The binder covered a patch of a DUF2249 domain-containing protein from Thalassomonas, made up of a helix near the C-terminus, the strands beside it and the tail that follows. The helix offered leucines alongside charged side chains, and the strands added tyrosines.

Target sequence: MDEIYLDVSELAPPDPMSKILMALAELQAGQYLRVAHSREPVPLYEKLQPAGWGYSCQVNSPDAANQGAENPNTAIRYFIYIYRLAEQDRLLDYLLATDKARL

Starting antibody Fv: VH: EVKLVESGGGLGQPGGSLRLSCATSGFTFSDHLMNWARQPPGKALEWLGFIASEEYDGTTEYSASVKGRFTISRDNSQGILYLQMNTLRAEDSATYYCARTDKQAIKYWGQGTSVTVSS VL: DVLMTQTPLSLPVSLGDQASISCRFSQSVQFFNGIDLVEWYLQKSGQSPKLLIYKASNRASGVPDRFSGSGSGTDFTLKISRVEAEDLGVYYCFQSLRRPSTFGGGTKLEIK

Here is the predicted structure of the unmutated complex.
Amino acid sequence: MDEIYLDVSELAPPDPMSKILMALAELQAGQYLRVAHSREPVPLYEKLQPAGWGYSCQVNSPDAANQGAENPNTAIRYFIYIYRLAEQDRLLDYLLATDKARL
Amino acid sequence: EVKLVESGGGLGQPGGSLRLSCATSGFTFSDHLMNWARQPPGKALEWLGFIASEEYDGTTEYSASVKGRFTISRDNSQGILYLQMNTLRAEDSATYYCARTDKQAIKYWGQGTSVTVSS
Amino acid sequence: DVLMTQTPLSLPVSLGDQASISCRFSQSVQFFNGIDLVEWYLQKSGQSPKLLIYKASNRASGVPDRFSGSGSGTDFTLKISRVEAEDLGVYYCFQSLRRPSTFGGGTKLEIK
Repeated sequence: MDEIYLDVSELAPPDPMSKILMALAELQAGQYLRVAHSREPVPLYEKLQPAGWGYSCQVNSPDAANQGAENPNTAIRYFIYIYRLAEQDRLLDYLLATDKARL
Repeated sequence: EVKLVESGGGLGQPGGSLRLSCATSGFTFSDHLMNWARQPPGKALEWLGFIASEEYDGTTEYSASVKGRFTISRDNSQGILYLQMNTLRAEDSATYYCARTDKQAIKYWGQGTSVTVSS
Repeated sequence: DVLMTQTPLSLPVSLGDQASISCRFSQSVQFFNGIDLVEWYLQKSGQSPKLLIYKASNRASGVPDRFSGSGSGTDFTLKISRVEAEDLGVYYCFQSLRRPSTFGGGTKLEIK
């Protein structure tokens, strides 16, 4: 699995939604999207679920953010993982086998 | 049919070494994450560590009780999993199991091999 | 390391009883929404462990439907609706999200 990283944490609406949807339209099999965001994008979830996308929203806490490095960017309050539901097991295997399983 | 067969158990001495093997058949060994676990007589199961599939470069993880003393390795061409046990202690006396993870769960277990470390 | 507590340590039953076994964690073992990396195993005397439940609530192939798993996050339960003689043995919960992976201390299901 390959991660595609997208930071929209400093963008104003509607640009975060637009960039996420464009990234998903270009997302290839075996890739998943990790989005850094300033807020939880609840309206996005209503678009994802019917289209066969899985997602997970993780709060960027001091403990999670500091386990590998200091993170001075306070605009990043959430990380949203977006993946094809059909690839969920492969993504779980990848995240657990690599250092990235420490979500 | 998936088969896992442990061997190499027996009597060891404190401070000594033993090497356990797990012969596998019935699946593509290199595609699978493999585990070692043990059970002292009359006691609970203890997870010892894993070795990831070839796709993830055989990355290993160990329990605190064996980290630094035990080494998990794999021979993907022969389909054999190994546990190198160094600096043996009396508390390492147990039945040792190899096991295969399938879809993030340990599903297939060997029959176990007995290790006794005498004082 | 995650602290885990499996209760009870011993569970005496009569055949046909319902049995319930608890596993609790000091930290969430939930990965992604709705995915709890918790398994339940049965080990019968003289045998290797056998997978019963994975991802908290999914029965492994060939496991009777009298076994059910439930819970999320930190608190998980295995239930056996009608205990049969073949169900006797030691039950273990297991988590694989928080490194290192850990087994619970076991619950011996035995005839009273």

All structures and binding outcomes here came from computational prediction, not experiment. Binder residues are marked VH or VL and numbered sequentially along each chain; unmarked residues belong to the target. Each variant was built on and compared with the parent, the best design up to that point.

## Variant 1

VH Gln104→Tyr / VL Phe32→His changed CDR-H3 and CDR-L1. The glutamine had hydrogen-bonded to Asp93 and the Asp89 backbone and touched Leu92 and Leu96. The phenylalanine had lain against Ser56, Tyr81, Tyr83, Leu91, Leu92 and Leu95. Predicted affinity fell sharply. The complex could not be modelled with confidence, so neither replacement could be singled out.

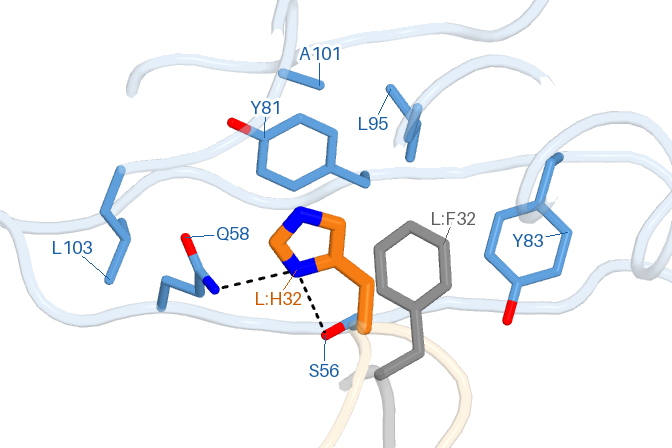
VL Phe32→His near Ser56, Tyr81, Tyr83 and Leu95, with the old side chain gray, the new one orange and target residues blue. In every panel, a dashed line is a polar contact in that particular model; the text goes by what most predictions agree on, which may be fewer bonds.

## Variant 2

VH Leu33→Phe replaced a CDR-H1 residue that had no consistent contact with the target. The change was predicted to be beneficial, and this variant became the parent. The ring rested on Asp93 and Ala97, probably covering helix surface that leucine could not reach.

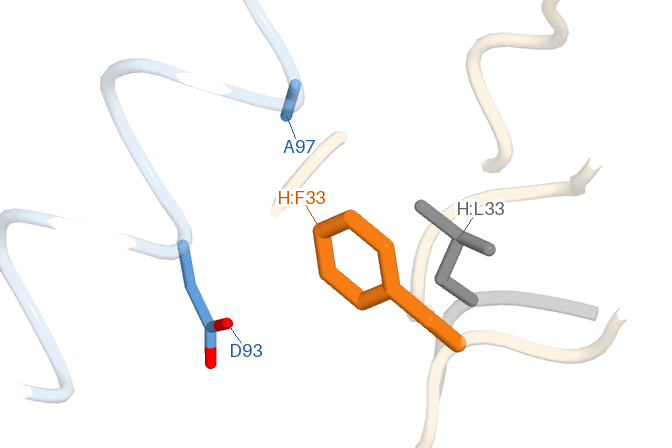
VH Leu33→Phe with target Asp93 and Ala97.

## Variant 3

VL Arg99→Lys altered a CDR-L3 residue that had hydrogen-bonded to the Leu96 backbone and lain against Arg102. The replacement was predicted to be neutral and was not kept. Lysine preserved the hydrogen bond and formed a salt bridge with Asp99, suggesting that either basic residue served in this setting.

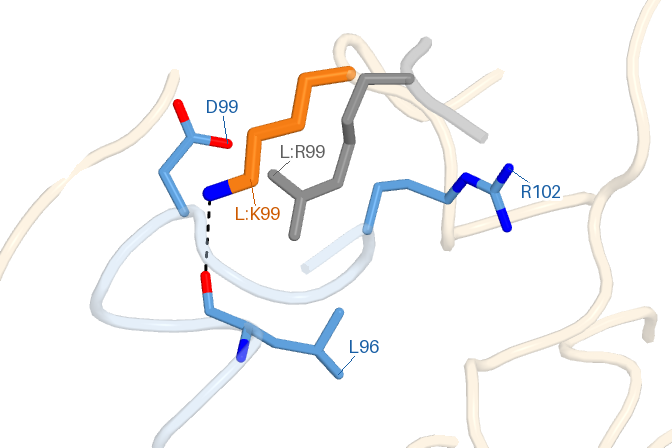
VL Arg99→Lys with target Leu96, Asp99 and Arg102.

## Variant 4

VL Phe32→Thr removed the ring seated among Ser56, Tyr83, Gln88, Leu91, Leu92 and Leu95. The result was a poorer predicted binder. Threonine touched only Leu103, and was presumably too small and polar to fill the largely hydrophobic space between strands and helix.

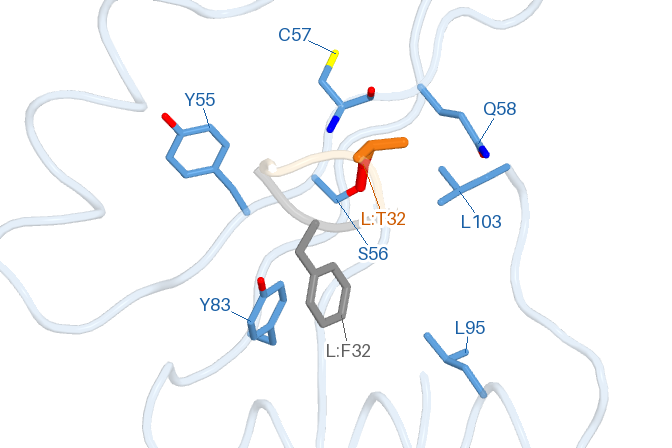
VL Phe32→Thr with target Ser56, Tyr83, Leu95 and Leu103.

## Variant 5

VH Tyr56→Phe / Asp57→Gly changed neighbours in CDR-H2. The tyrosine had contacted Asp93, Tyr94 and Ala97, while the aspartate had no stable partner. Predicted affinity rose, and both replacements were carried forward. Phenylalanine kept those contacts and added Arg90, the glycine stayed clear of the target, and VH Thr59 gained a hydrogen bond to the Ala97 backbone. The hydroxyl appeared dispensable, and glycine may have let the loop settle, but their contributions were not separated.

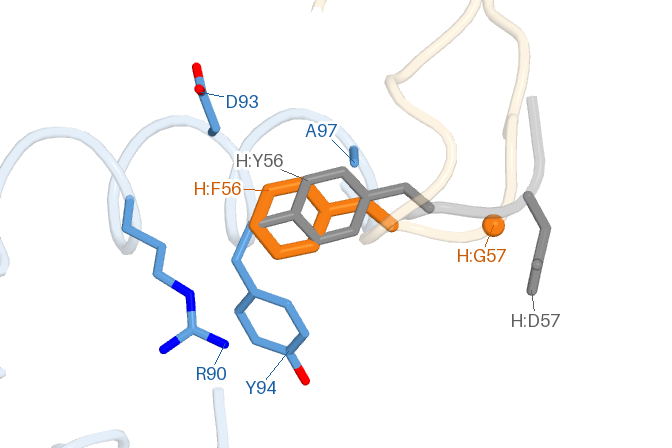
VH Tyr56→Phe / Asp57→Gly with target Arg90, Asp93, Tyr94 and Ala97.

## Variant 6

VH Gly58→Ser / VL Arg99→Lys / VL Ser101→His combined CDR-H2 and CDR-L3 replacements. Of the old residues only the arginine had engaged the target, bonding to the Leu96 backbone and pairing with Asp99 close to the like-charged Arg102. This was a better predicted binder and became the parent.

The lysine hydrogen-bonded to the backbones of Leu96 and Thr98 and paired its own backbone with that of Leu103. The histidine grazed Leu96, and the new serine made no lasting contact. Since lysine alone had been neutral earlier, its grip on the tail may have depended on the surrounding changes.

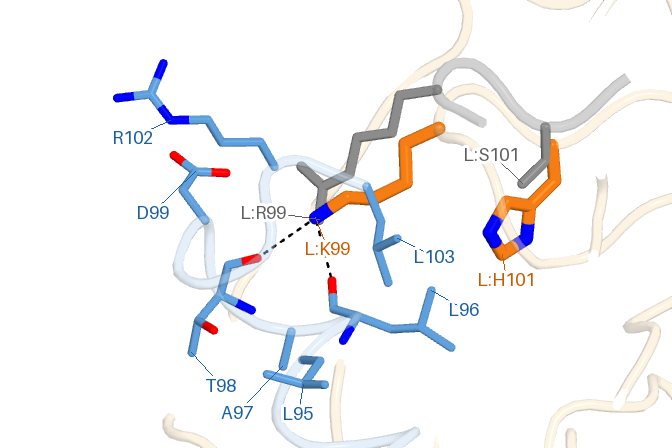
VL Arg99→Lys / Ser101→His with target Leu96, Thr98, Asp99 and Leu103.

## Variant 7

VL Lys99→Arg reversed just the replacement at the position holding Leu96, Thr98 and Leu103. The reversal was predicted to be deleterious. Arginine bonded to the Leu96 and Ala97 backbones and formed a salt bridge with Asp99, but neither it nor VL Leu97 held Leu103. In this parent, securing the tail apparently mattered more than pairing charges.

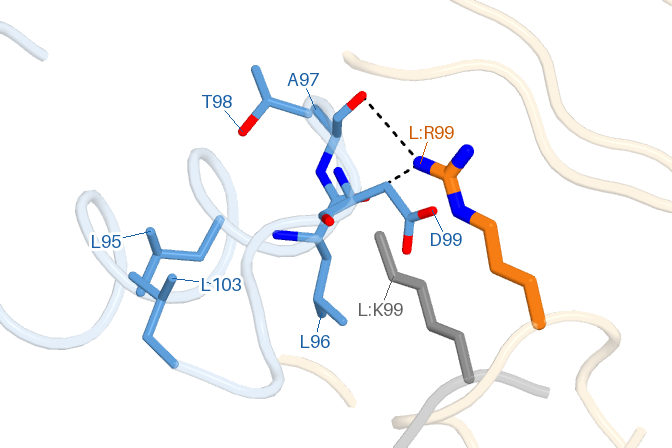
VL Lys99→Arg with target Leu96, Ala97, Thr98, Asp99 and Leu103.

## Variant 8

VL Phe31→Arg replaced a CDR-L1 residue that had made backbone hydrogen bonds with Ser56 and Gln58 and pressed against Tyr81, Leu95, Ala101 and Leu103. Predicted affinity fell steeply. Arginine touched only Leu92 and Leu103, while VL Leu97 and VL Lys99 stopped packing against Leu103. A flexible, charged chain was probably ill suited to holding strand and tail together.

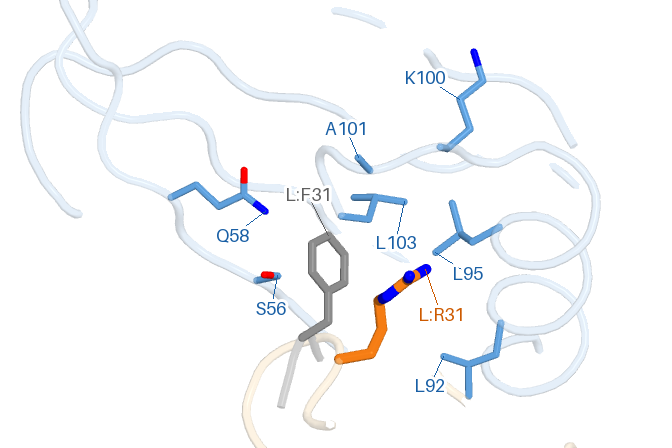
VL Phe31→Arg with target Ser56, Gln58, Leu92 and Leu103.

## Variant 9

VL Phe31→Tyr / Ile35→Val / Leu97→Gln changed the same ring, together with an isoleucine touching Gln88 and a CDR-L3 leucine touching Leu103. The combination was predicted to be strongly deleterious. Tyrosine kept the backbone bond to Ser56 and lay on Leu92 and Leu95, valine only brushed Gln88 and Leu92, and glutamine had no steady partner. Added polarity may have loosened the packing around Leu103, though no replacement was isolated.

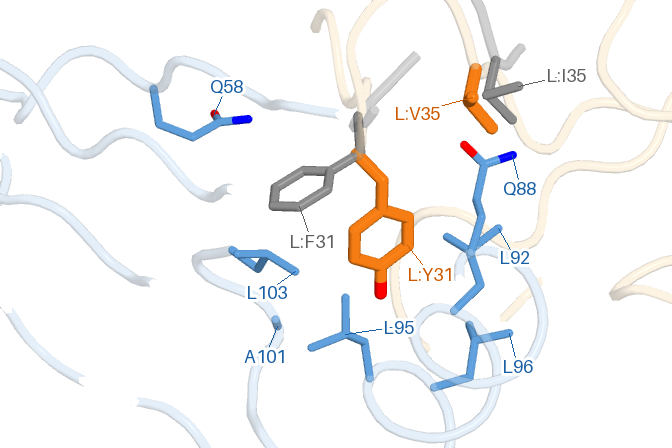
VL Phe31→Tyr / Ile35→Val with target Gln88, Leu92, Leu95 and Leu103.

## Variant 10

VL Leu97→Ala shortened the side chain resting on Leu103. Predicted affinity fell. Alanine did not reach the target, and VL Phe31 traded its backbone bonds with Ser56 and Gln58 for contacts with Leu92 and Leu96. The leucine seemed to support an arrangement extending well beyond its own contact.

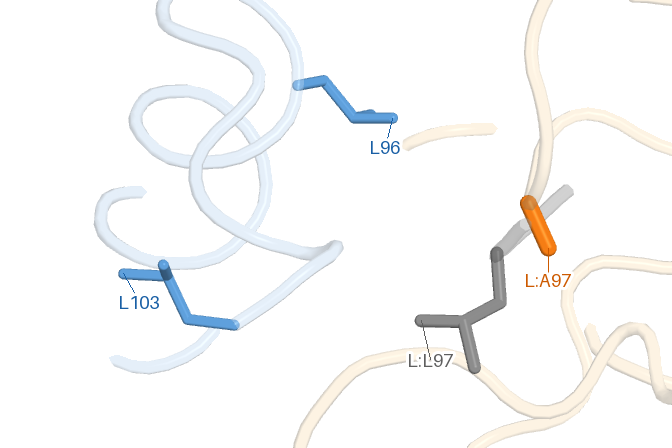
VL Leu97→Ala with target Leu96 and Leu103.

## Variant 11

VH Phe33→Lys / Thr59→Ile / Gln104→Arg altered residues along the helix. The ring had covered Asp93 and Ala97, the threonine had bonded to the Ala97 backbone, and the glutamine had bonded to Asp89 and Asp93. This variant was a much poorer predicted binder. The new side chains merely skimmed Leu96, Thr98 and Asp93, respectively. Despite the nearby aspartates, the added positive charges formed no salt bridges to offset the lost contacts.

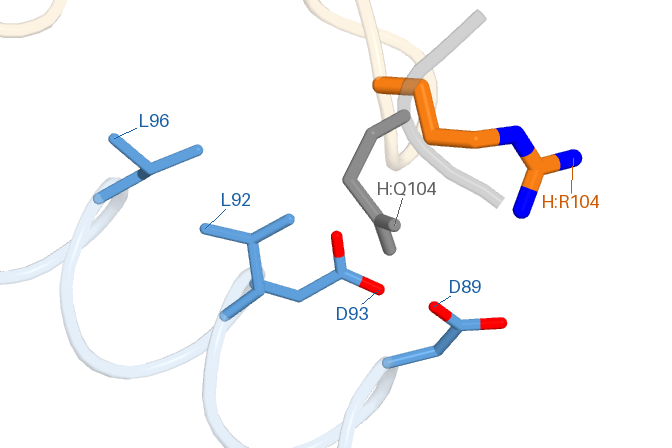
VH Gln104→Arg with target Asp89, Leu92, Asp93 and Leu96.

## Variant 12

VL Phe31→His / Arg98→His replaced the ring spanning strand and tail and a CDR-L3 arginine in marginal contact with Leu103. A large fall in predicted affinity followed. VL His31 touched Leu92 and Leu95 instead, VL His98 had no regular contact, and VL Asn33 lost its bonds to Tyr55. The smaller, more polar ring was the likelier cause, although it was not tested alone.

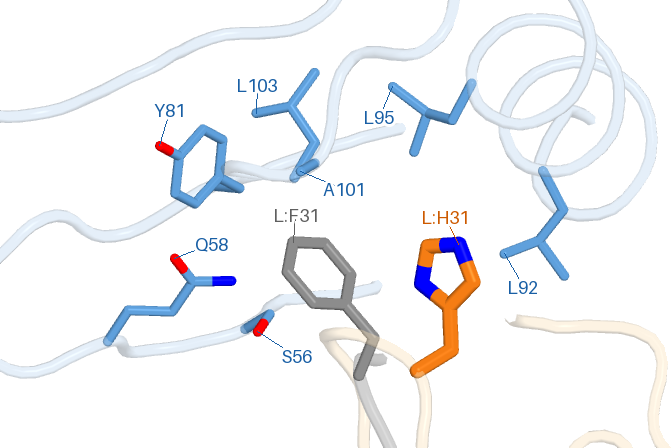
VL Phe31→His with target Ser56, Gln58, Leu92 and Leu95.

## Variant 13

VH Gln104→Leu / VL Asn33→Lys / VL Ile35→Arg replaced the glutamine bonded to Asp89 and Asp93, an asparagine whose hydrogen bonds to Tyr55 included a backbone pairing, and the isoleucine on Gln88. Together they were predicted to be deleterious. Leucine touched Asp89, Leu92 and Asp93 without hydrogen bonding, and lysine left Tyr55. Arginine gained a bond to Gln88 and a salt bridge with Asp89, which apparently did not make up for those losses.

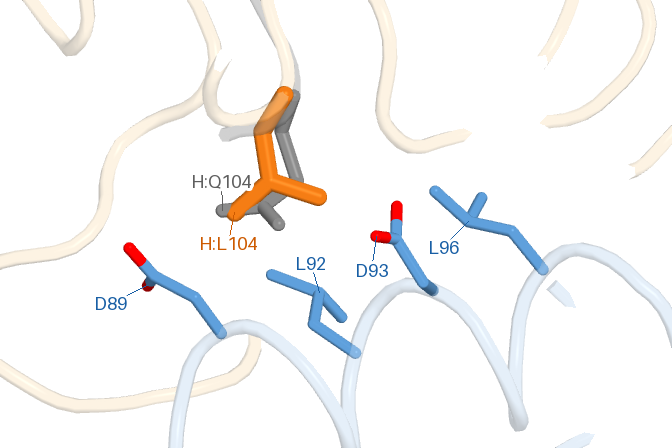
VH Gln104→Leu with target Asp89, Leu92 and Asp93.

## Variant 14

VL Phe32→Gly / Asn33→Ser / Leu97→Ser shrank the ring between strands and helix, the partner of Tyr55 and the leucine on Leu103. Predicted affinity dropped markedly. The new residues made only glancing contacts, and VL Phe31 lost its backbone bonds to the strand. This agreed with the earlier single replacements at VL 32 and VL 97, but left the asparagine's share unknown.

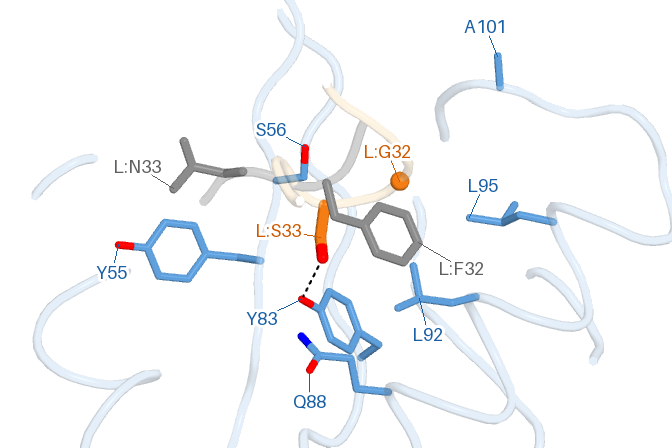
VL Phe32→Gly / Asn33→Ser with target Tyr55, Ser56, Tyr83 and Leu92, the old binder overlaid on the new pose.

## Variant 15

VL Phe31→Trp enlarged the ring that had contacted Ser56, Gln58, Tyr81, Leu95, Ala101 and Leu103. It gave a far poorer predicted binder. Tryptophan lay against Leu92, Leu95, Leu96, Ala101 and Leu103 but left the strands, and VL Asn33 lost its bonds to Tyr55. The site seemed to select for shape as well as hydrophobicity.

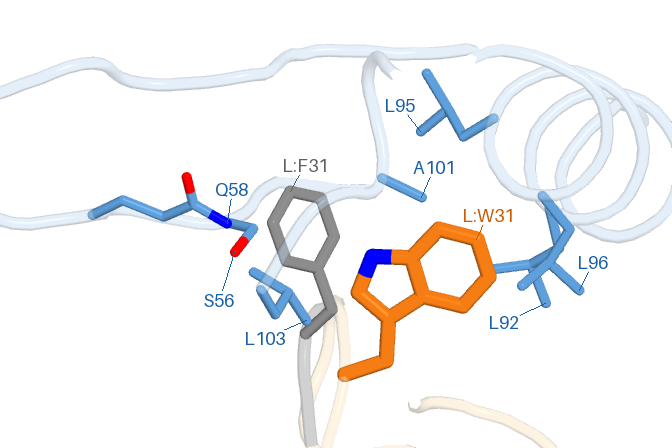
VL Phe31→Trp with target Ser56, Gln58, Leu95, Leu96 and Leu103.

## Variant 16

VH Gln104→His / VL Lys99→Thr changed the residue bonded to Asp89 and Asp93 and the one gripping Leu96, Thr98 and Leu103. Predicted affinity fell. Histidine reproduced the glutamine's hydrogen bonds, whereas threonine touched only Lys100, which also gained a salt bridge with VH Glu61. Release of the tail was the more plausible cause, though the pair was not separated.

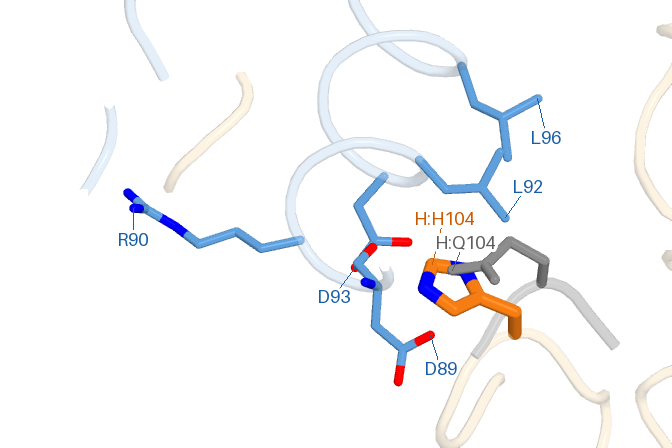
VH Gln104→His with target Asp89, Leu92 and Asp93.

## Variant 17

VL Asn33→Val / Lys99→Tyr replaced the residues whose backbones had paired with Tyr55 and Leu103. The pair was predicted to be highly deleterious. Valine made only faint contact with Ser56, and tyrosine bonded to the Leu96 backbone and touched Asp99 but missed Thr98 and Leu103. VL Phe31 also stopped packing against the strands, suggesting that these contacts were interdependent.

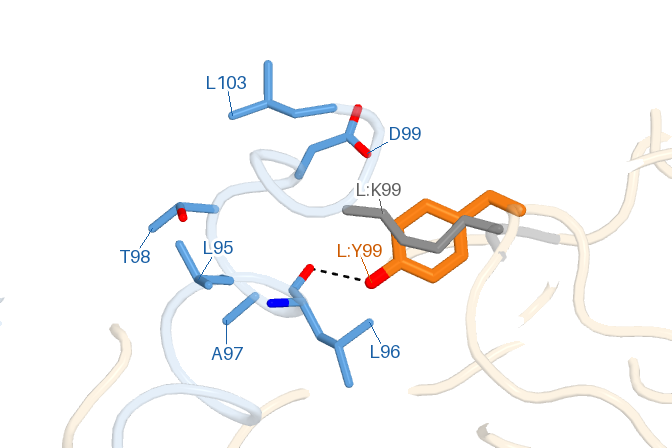
VL Lys99→Tyr with target Leu96, Thr98, Asp99 and Leu103.

## The resulting design

Variant 6 was the best overall, a far better predicted binder than the start, with a confidently modelled interface. It carried VH Leu33→Phe / Tyr56→Phe / Asp57→Gly / Gly58→Ser and VL Arg99→Lys / Ser101→His.

Final sequences: VH: EVKLVESGGGLGQPGGSLRLSCATSGFTFSDHFMNWARQPPGKALEWLGFIASEEFGSTTEYSASVKGRFTISRDNSQGILYLQMNTLRAEDSATYYCARTDKQAIKYWGQGTSVTVSS VL: DVLMTQTPLSLPVSLGDQASISCRFSQSVQFFNGIDLVEWYLQKSGQSPKLLIYKASNRASGVPDRFSGSGSGTDFTLKISRVEAEDLGVYYCFQSLRKPHTFGGGTKLEIK

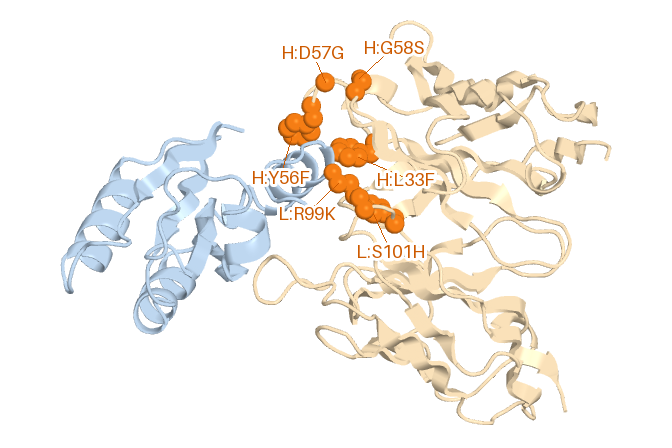
The final complex, with the target pale blue, the binder pale orange and side chains that differ from the start as orange spheres.

## What the target wants

The predictions favored phenylalanines at VL 31 and VL 32, filling the space between the strands and Leu91, Leu92 and Leu95, with VL Asn33 bonded to Tyr55. At the tail they favored leucine at VL 97 against Leu103, and lysine at VL 99 bonding to the target backbone.

Along the helix they favored aromatic rings at VH 33 and VH 56 over Asp93 and Ala97. The best design also kept hydrogen-bonding side chains at VH Thr59 and VH Gln104, which were only ever changed in combination. Its salt bridges, VH Glu55 to Arg90 and VL Lys55 to Asp89, went untested.

The predictions argued against larger, smaller or more polar substitutes for the CDR-L1 phenylalanines, against shortening VL Leu97, and against trading backbone hydrogen bonds or close packing for a new salt bridge.